The target is an OmpR/PhoB-type domain-containing protein from Enterococcus.

Target sequence, which may be one domain of the protein: MTKVLIITKNLLAEQDLQAVLQRSNAEVYCSYDLMLDAQHFPQVISYFSVVIFSDTISTLEVSKYYSTFKQNGLFILRKGNPEHLKQTELSYLFDEIDDWIDPVTSNLGIIEKIAKLTSKQSIYPSSEKRTNSKIDINSETFFFSLSSNEKKLLYHLYQFQKDGAILSREKLCSLLWETQVTKSNLCQLSNLTNRIRKKLSTYNFPEGELITSWNKGYFLGDLLFNEVKNYLD

Starting binder, a 75-residue minibinder: SRPARLARIRRGLRRKLRELLAQIDSSNEAEQRAVAKVALQFIQRHPDEDDEEIDELIQQVRRALRKIMKRQMLQ

Every structure and every effect on binding described here was computed by a model that predicts complexes and scores their interfaces; nothing was measured.

## Trial 1: Four positions on helix 3

The predicted effect on binding of Arg62Met, Arg66Tyr, Lys70Glu and Leu74Phe, judged against the best design so far (here the starting binder), was a large reduction. In that binder, Arg62 formed a salt bridge with the target's Glu140, Arg66 hydrogen-bonded to the backbone of target Asn230, and Leu74 lay against target Tyr155 and Leu232. Lys70 only grazed target Tyr231, Leu232 and Asp233. The model could not place the variant with confidence, so its new contacts cannot be read. Lys70Glu may have hurt by setting a negative charge near Asp233, but the four changes cannot be separated. None was kept.

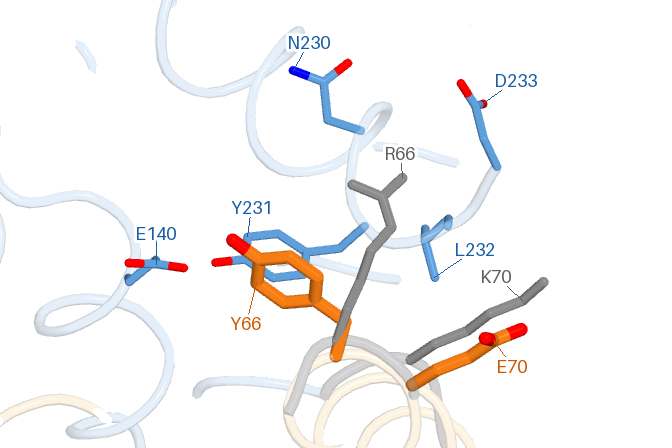
Close-up of Arg66Tyr and Lys70Glu near target residues Glu140, Asn230, Tyr231, Leu232 and Asp233, with the old side chains gray, the new ones orange and the target's residues blue. The close-ups each come from a single predicted structure, whose polar contacts are dashed; the text follows the consensus of the predictions, so the two can differ.

## Trial 2: Helices 2 and 3

Introducing Arg33Met, Leu40Lys, Arg62Gly and Met73Glu into the binder was predicted to decrease its affinity for the target by a wide margin. On helix 2, Leu40 had rested on target Glu140 and Thr141, while Arg33 made only slight contact with Leu146. On helix 3, Arg62 had its salt bridge to Glu140, and Met73 touched target Phe143 and Leu232. Again the variant had no trustworthy placement. A charged glutamate is probably a poor replacement for methionine between two greasy residues, though the other three changes may share the blame. The starting binder remained the best design so far.

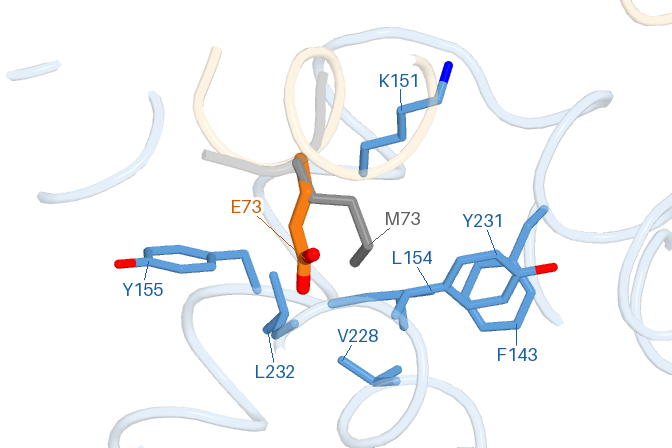
Close-up of Met73Glu, with target residues including Phe143, Lys151, Tyr155 and Leu232 drawn.

## Trial 3: Positions 40 and 74

Leu40Met and Leu74Tyr on the target: a large probable impairment, by prediction. Leu40 (helix 2) had covered target Glu140 and Thr141, and Leu74, near the end of helix 3, had covered Tyr155 and Leu232. Both replacements can still make nonpolar contact, so the old contacts do not explain so heavy a loss, and the variant's uncertain pose offers no new ones to compare. Neither substitution was carried forward.

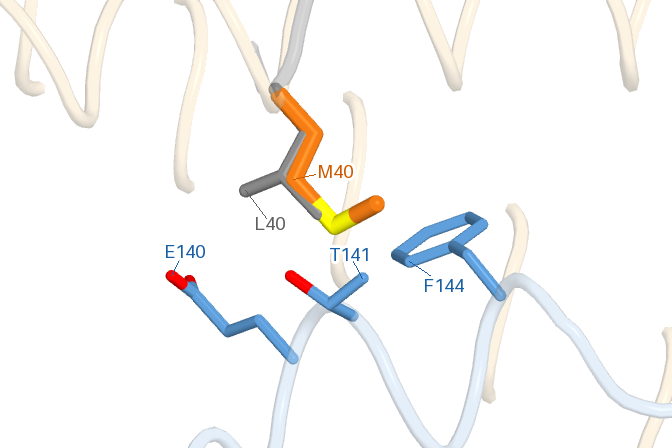
Close-up of Leu40Met, with target residues Glu140, Thr141 and Phe144 drawn.

## Trial 4: Positions 40, 65, 66 and 74

Judged against the best design so far, the effect of Leu40Thr, Leu65Phe, Arg66Lys and Leu74Phe on binding was predicted to be a large reduction. Besides the contacts of Leu40 and Leu74 already described, this set altered Leu65, which sat on target Phe144, and Arg66, which hydrogen-bonded to the backbone of Asn230. No reliable pose emerged. Threonine is smaller and more polar than leucine, so position 40 may have lost nonpolar contact; how much each change contributed is unknown. The starting binder was retained.

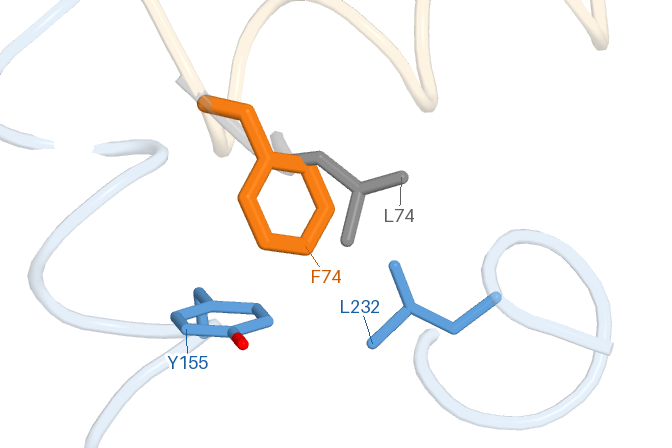
Close-up of Leu74Phe, with target residues Tyr155 and Leu232 drawn.

## Trial 5: Positions 72 and 74

Introducing Gln72Asn and Leu74Phe into the binder was expected to decrease its affinity for the target greatly. Gln72, on helix 3, had both touched and hydrogen-bonded to target Lys151; Leu74 had its usual place against Tyr155 and Leu232. The model was again unsure where the binder sat. Asparagine is shorter than glutamine and may not reach Lys151 as well, but Leu74Phe came with it and could equally be responsible. Both were dropped.

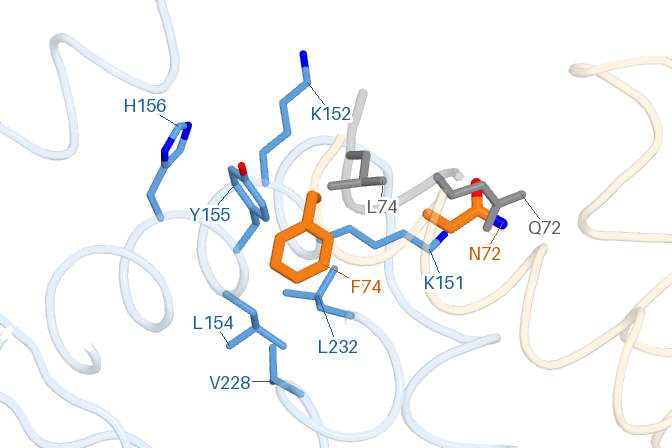
Close-up of Leu74Phe and Gln72Asn, with target residues including Lys151, Tyr155, Val228 and Leu232 drawn.

## Trial 6: The end of helix 3 and the tail

Arg62Ala, Gln72Lys, Leu74Met and Gln75Phe on the target: a probable impairment, predicted to be large. Arg62 had held its salt bridge to target Glu140, Gln72 its hydrogen bond to Lys151, and Leu74 its contacts with Tyr155 and Leu232. Gln75, in the tail, had scarcely met Lys152. With no dependable pose, the replacements' contacts are unknown. Gln72Lys probably set two positive charges against each other at Lys151, although three other changes accompanied it. The best design so far did not change.

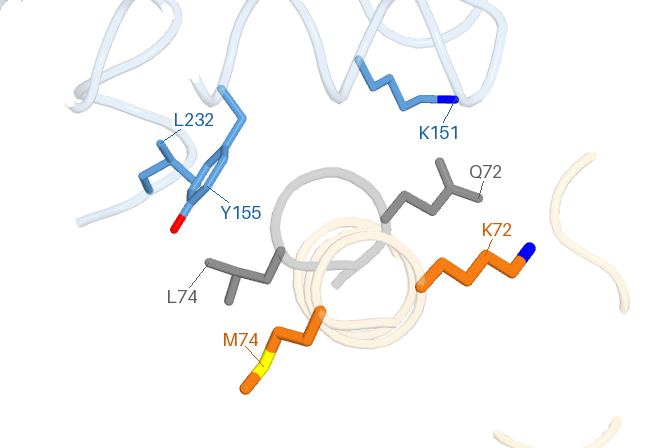
Close-up of Leu74Met and Gln72Lys, with target residues Lys151, Tyr155 and Leu232 drawn.

## Trial 7: Positions 33, 65, 73 and 74

The effect of Arg33Met, Leu65Ile, Met73Asn and Leu74Met on binding, relative to the best design so far, was predicted to be a large reduction. Arg33 had contributed little, near target Leu146. Leu65 had covered Phe144, Met73 had touched Phe143 and Leu232, and Leu74 had lain on Tyr155 and Leu232. The variant's placement was too uncertain to interpret. Asparagine is polar, and may have suited the nonpolar surroundings of position 73 badly, but the set gives no way to isolate it. The starting binder stood.

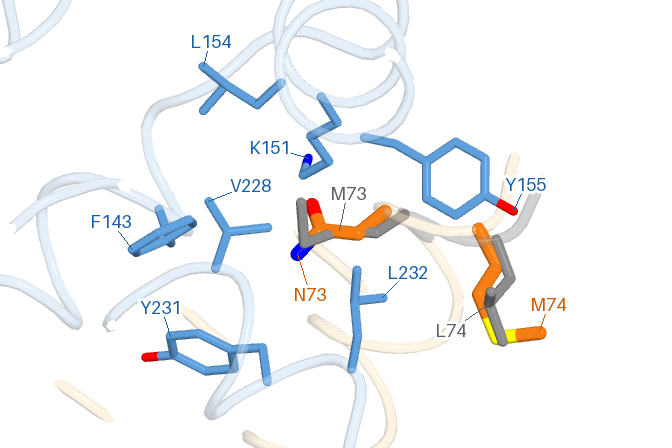
Close-up of Met73Asn and Leu74Met, with target residues including Phe143, Lys151, Tyr155 and Leu232 drawn.

## Trial 8: Position 69

Introducing Met69Ile into the binder was predicted to increase its affinity for the target by a large margin. Met69, on helix 3, had touched target Phe143, Phe144, Lys151 and Tyr231. Ile69 kept both phenylalanines and Tyr231, gave up Lys151 and gained Glu140, in a different overall pose. The more compact nonpolar side chain may fit better against these aromatic rings. As the only change, it can take the credit, though part of its effect may come through the new pose. With Ile69 carried forward, this variant became the best design so far.

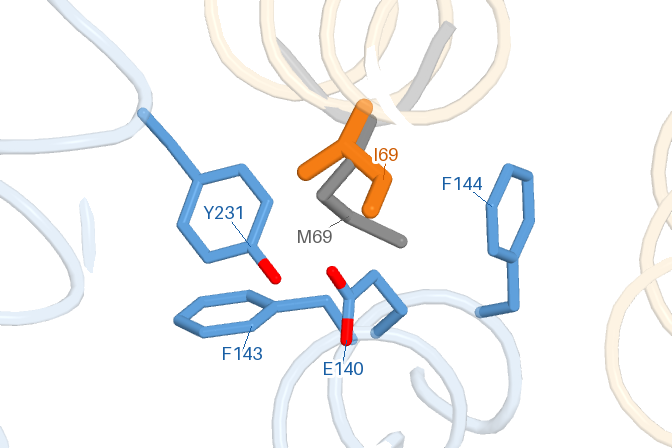
Close-up of Met69Ile, with the old binder laid onto the new pose and target residues Glu140, Phe143, Phe144 and Tyr231 drawn.

## Trial 9: Helix 1 with positions 66 and 69

Arg2Ile, Leu6Pro, Arg66Lys and Ile69Ser on the target: probable impairment, and a large one by prediction. Arg2 and Leu6, on helix 1, had no lasting contact with the target. Arg66 now touched Tyr231 and formed a salt bridge with Glu140, while Ile69 sat among Glu140, Phe143, Phe144 and Tyr231. The model lost confidence in the pose. Serine is small and polar, so it probably gave up much of isoleucine's nonpolar contact, but the other substitutions may also have mattered. All four were discarded.

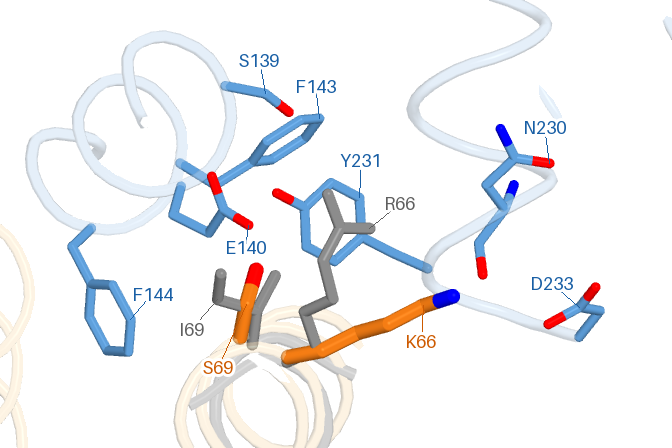
Close-up of Ile69Ser and Arg66Lys, with target residues including Glu140, Phe143, Phe144 and Tyr231 drawn.

## Trial 10: Position 43

The effect of Ile43Val on binding, compared with the best design so far, was predicted to be a large reduction. Ile43, on helix 2, had touched target Ile135; Val43 had no lasting contact, and the binder settled in a different pose. Valine is slightly smaller, which may have cost the contact with Ile135. That alone hardly accounts for a loss this large, and the contacts do not show why the pose moved. Ile43 was kept.

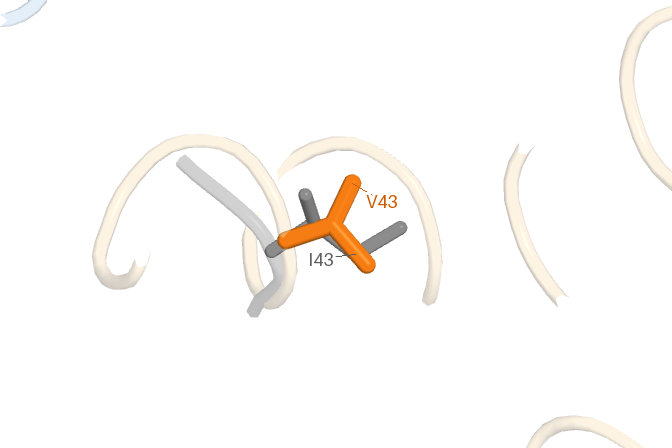
Close-up of Ile43Val, with the old binder laid onto the new pose and no target residue close enough to be drawn.

## Trial 11: Positions 44, 45, 70 and 72

Introducing Gln44Thr, Arg45Leu, Lys70Tyr and Gln72Trp into the binder was predicted to decrease its affinity for the target substantially. On helix 2, Gln44 had touched target Ile137 and Arg45 had touched Asn72. On helix 3, Lys70 had met Tyr231 and Leu232, with a hydrogen bond to the backbone of Leu232, and Gln72 had bonded to Lys151. The new pose was not credible enough to read. Tryptophan is much bulkier than glutamine and may not fit beside Lys151, but this is one suspect among four. The design carrying Ile69 remained the best.

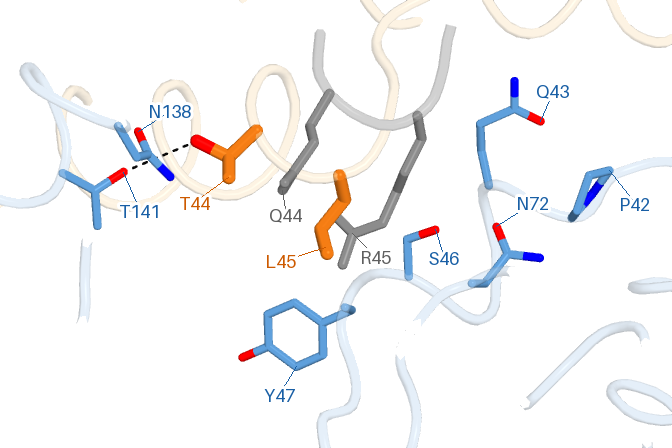
Close-up of Arg45Leu and Gln44Thr, with target residues including Asn72, Asn138 and Thr141 drawn.

## Trial 12: Positions 9 and 73

Ile9Phe and Met73Phe on the target: probable improvement, by prediction a plain one. Ile9, on helix 1, had no lasting contact, whereas Phe9 reached target Lys70, Gln71 and Tyr124. On helix 3, Phe73 kept Met73's contacts with Phe143, Lys151, Val228 and Leu232 and added Tyr155. The pose shifted, bringing Ile43 against target Ile137 and giving Asp48 a hydrogen bond to Ser133. The larger aromatic side chains probably covered more of the target, though the pair cannot be split. Both were carried forward in the new best design so far.

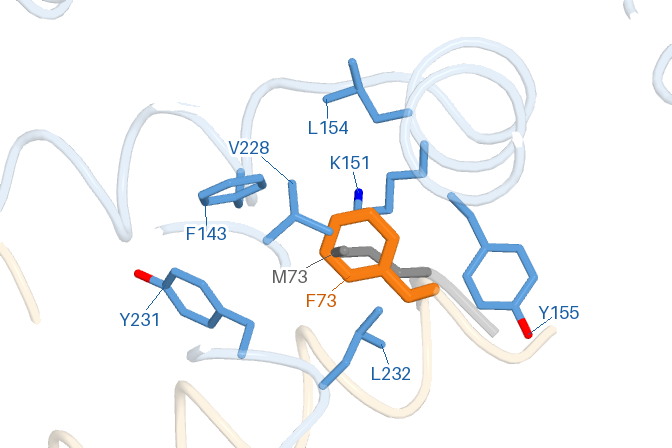
Close-up of Met73Phe, with the old binder laid onto the new pose and target residues including Phe143, Lys151, Tyr155 and Leu232 drawn.

## Trial 13: Positions 2 and 73

The predicted effect of Arg2Ile and Phe73Asp on binding, set against the best design so far, was a large reduction. Arg2, on helix 1, had come to touch target Ser122, and Phe73 lay among Phe143, Lys151, Tyr155, Val228 and Leu232. The variant could not be placed with confidence. A charged aspartate probably suits that largely nonpolar site poorly, even with Lys151 nearby, though Arg2Ile may have contributed. Arg2 and Phe73 both stayed.

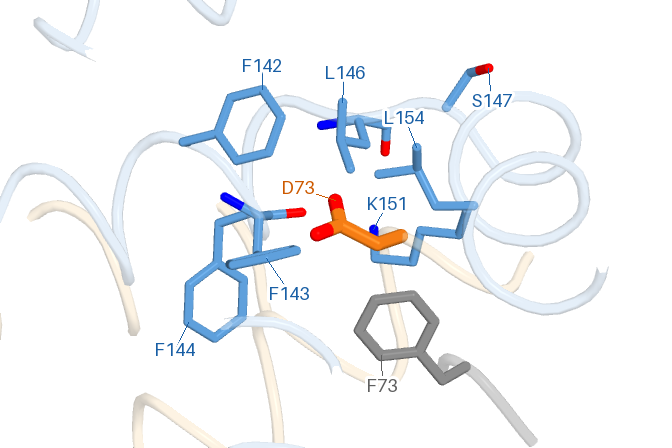
Close-up of Phe73Asp, with target residues including Phe143, Phe144, Leu146 and Lys151 drawn.

## Trial 14: Positions 6 and 48

Introducing Leu6Ile and Asp48Tyr into the binder was predicted to decrease its affinity for the target by a wide margin. Leu6, on helix 1, had brushed target Ile123, and Asp48, in the loop after helix 2, had hydrogen-bonded to Ser133. The pose became unreliable. Losing the bond to Ser133 may have played a part, but these modest contacts do not explain the size of the drop or show which change caused it. Neither was adopted.

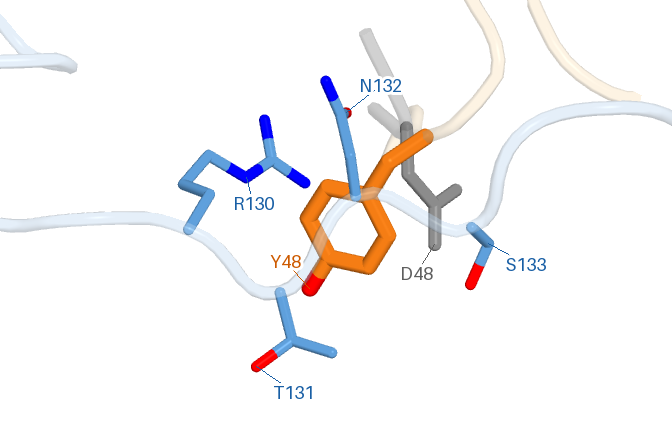
Close-up of Asp48Tyr, with target residues Arg130, Thr131, Asn132 and Ser133 drawn.

## Trial 15: Positions 42, 49, 50 and 62

Phe42Gln, Glu49Lys, Asp50Gln and Arg62Lys on the target: probable impairment, predicted to be large. Phe42 (helix 2) had touched target Gln71, loop residue Glu49 had touched and hydrogen-bonded to Tyr124, and Arg62 (helix 3) had bonded to the Asp136 backbone and formed a salt bridge with Glu140. All these contacts vanished; Asp50 had none before or after. The pose shifted, and Leu40, Ile43 and Gln44 came away from Ile137, while Phe73 gained Tyr231. The loss of so many contacts together probably explains the result, without singling out a culprit. The previous best was kept.

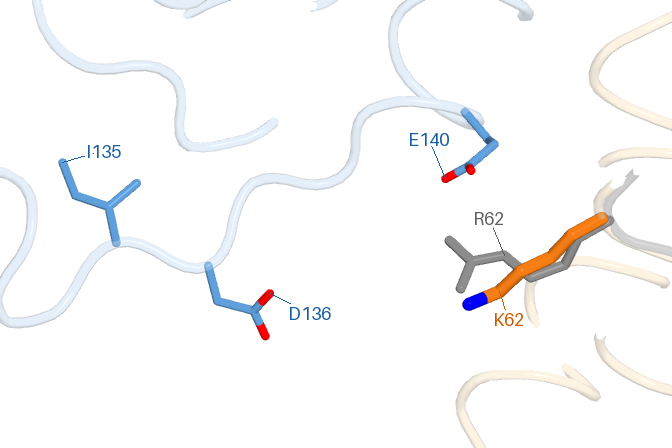
Close-up of Arg62Lys, with target residues Ile135, Asp136 and Glu140 drawn.

## Trial 16: Positions 8, 40, 50 and 69

The effect of Arg8Tyr, Leu40Val, Asp50Tyr and Ile69Tyr on binding was predicted to be a large reduction from the best design so far. Arg8 had only skimmed target Asp98, and Asp50 had touched nothing. Leu40 had covered Ile137 and Glu140, and Ile69 had sat among Glu140, Phe143, Phe144 and Tyr231. No convincing pose was found. Tyrosine is larger than isoleucine and may have crowded position 69, but the combination leaves this unproven. All four were rejected.

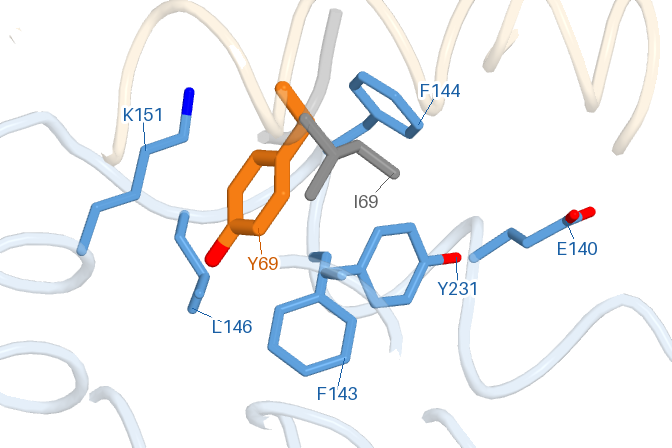
Close-up of Ile69Tyr, with target residues including Glu140, Phe143, Phe144 and Tyr231 drawn.

## Trial 17: The loop at 47–49 and position 62

Introducing Pro47Lys, Asp48Tyr, Glu49Val and Arg62Leu into the binder was predicted to increase its affinity for the target, a plain gain. Pro47 had barely met target Asn132. Lys47 formed backbone hydrogen bonds to Arg130 and Ser133, and its side chain bonded to the backbone of Ile135. Asp48's bond to Ser133 gave way to Tyr48's contacts with Lys129, Thr131, Asn132 and Ser133, plus a backbone-to-backbone bond with Arg130. Val49 kept Tyr124 without the hydrogen bond. Leu62 exchanged Arg62's polar bonds for contact with Ile137 and Glu140. Elsewhere, Leu6 gained Tyr124, Pro125 and Glu128, while Ile43 lost Ile137. The broader loop contact probably helped, but the four cannot be ranked. All were carried forward.

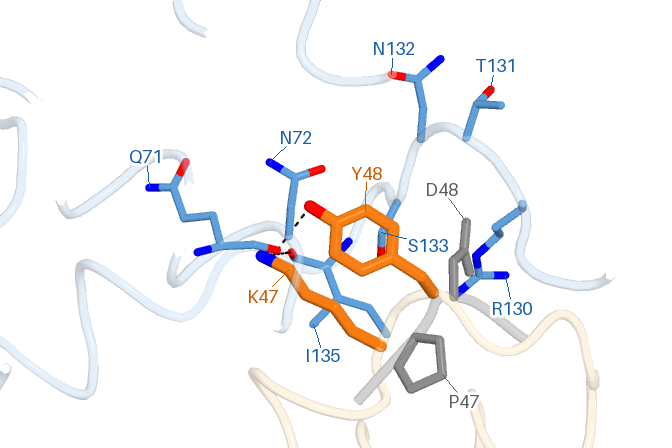
Close-up of Asp48Tyr and Pro47Lys, with the old binder laid onto the new pose and target residues including Arg130, Thr131, Asn132, Ser133 and Ile135 drawn.

## The final design

The variant from trial 17 was the overall best, predicted to bind far better than the starting binder. It carries Ile9Phe, Pro47Lys, Asp48Tyr, Glu49Val, Arg62Leu, Met69Ile and Met73Phe.

Final binder: SRPARLARFRRGLRRKLRELLAQIDSSNEAEQRAVAKVALQFIQRHKYVDDEEIDELIQQVLRALRKIIKRQFLQ

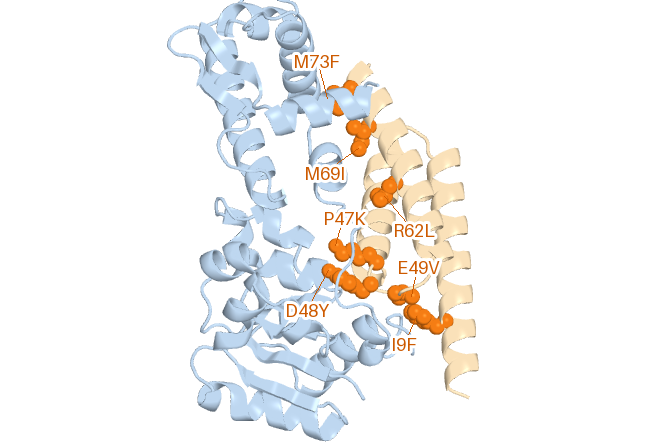
The whole final complex, with the target pale blue, the binder pale orange and the side chains that differ from the start shown as orange spheres.

## What this target wants from a binder

The predictions favor a nonpolar helix 3 against the target's Phe143, Phe144, Tyr155, Tyr231 and Leu232. Position 69 has the clearest lesson: isoleucine beat methionine on its own, while serine and tyrosine failed in combinations. At 73, phenylalanine arrived in a successful pair, and glutamate, asparagine and aspartate appeared only in failing sets. Leucine is the safest choice at 74, since phenylalanine, tyrosine and methionine all failed there, though always in company.

Polar partners matter around that core. Keeping Arg66 near Glu140, Lys70 near Leu232 and Gln72 near Lys151 is favored, as every set replacing them failed. On helix 2, Ile43 should stay, because valine alone was costly; Leu40 also looks worth keeping, though its replacements were never tested alone.

The loop at 47–49 rewards contact with target residues 129–135, and lysine, tyrosine and valine served well there together. Tyr48 had failed alongside Leu6Ile, so its value may depend on its neighbors. Leucine at 62 belongs to the same successful set, whereas methionine, glycine, alanine and lysine appeared there only in failing ones. On helix 1, Phe9 is favored, with the same doubt as its partner Phe73.

What to avoid, on these predictions, is charge or strong polarity at 69 and 73, and broad sets of changes to contacts that already work.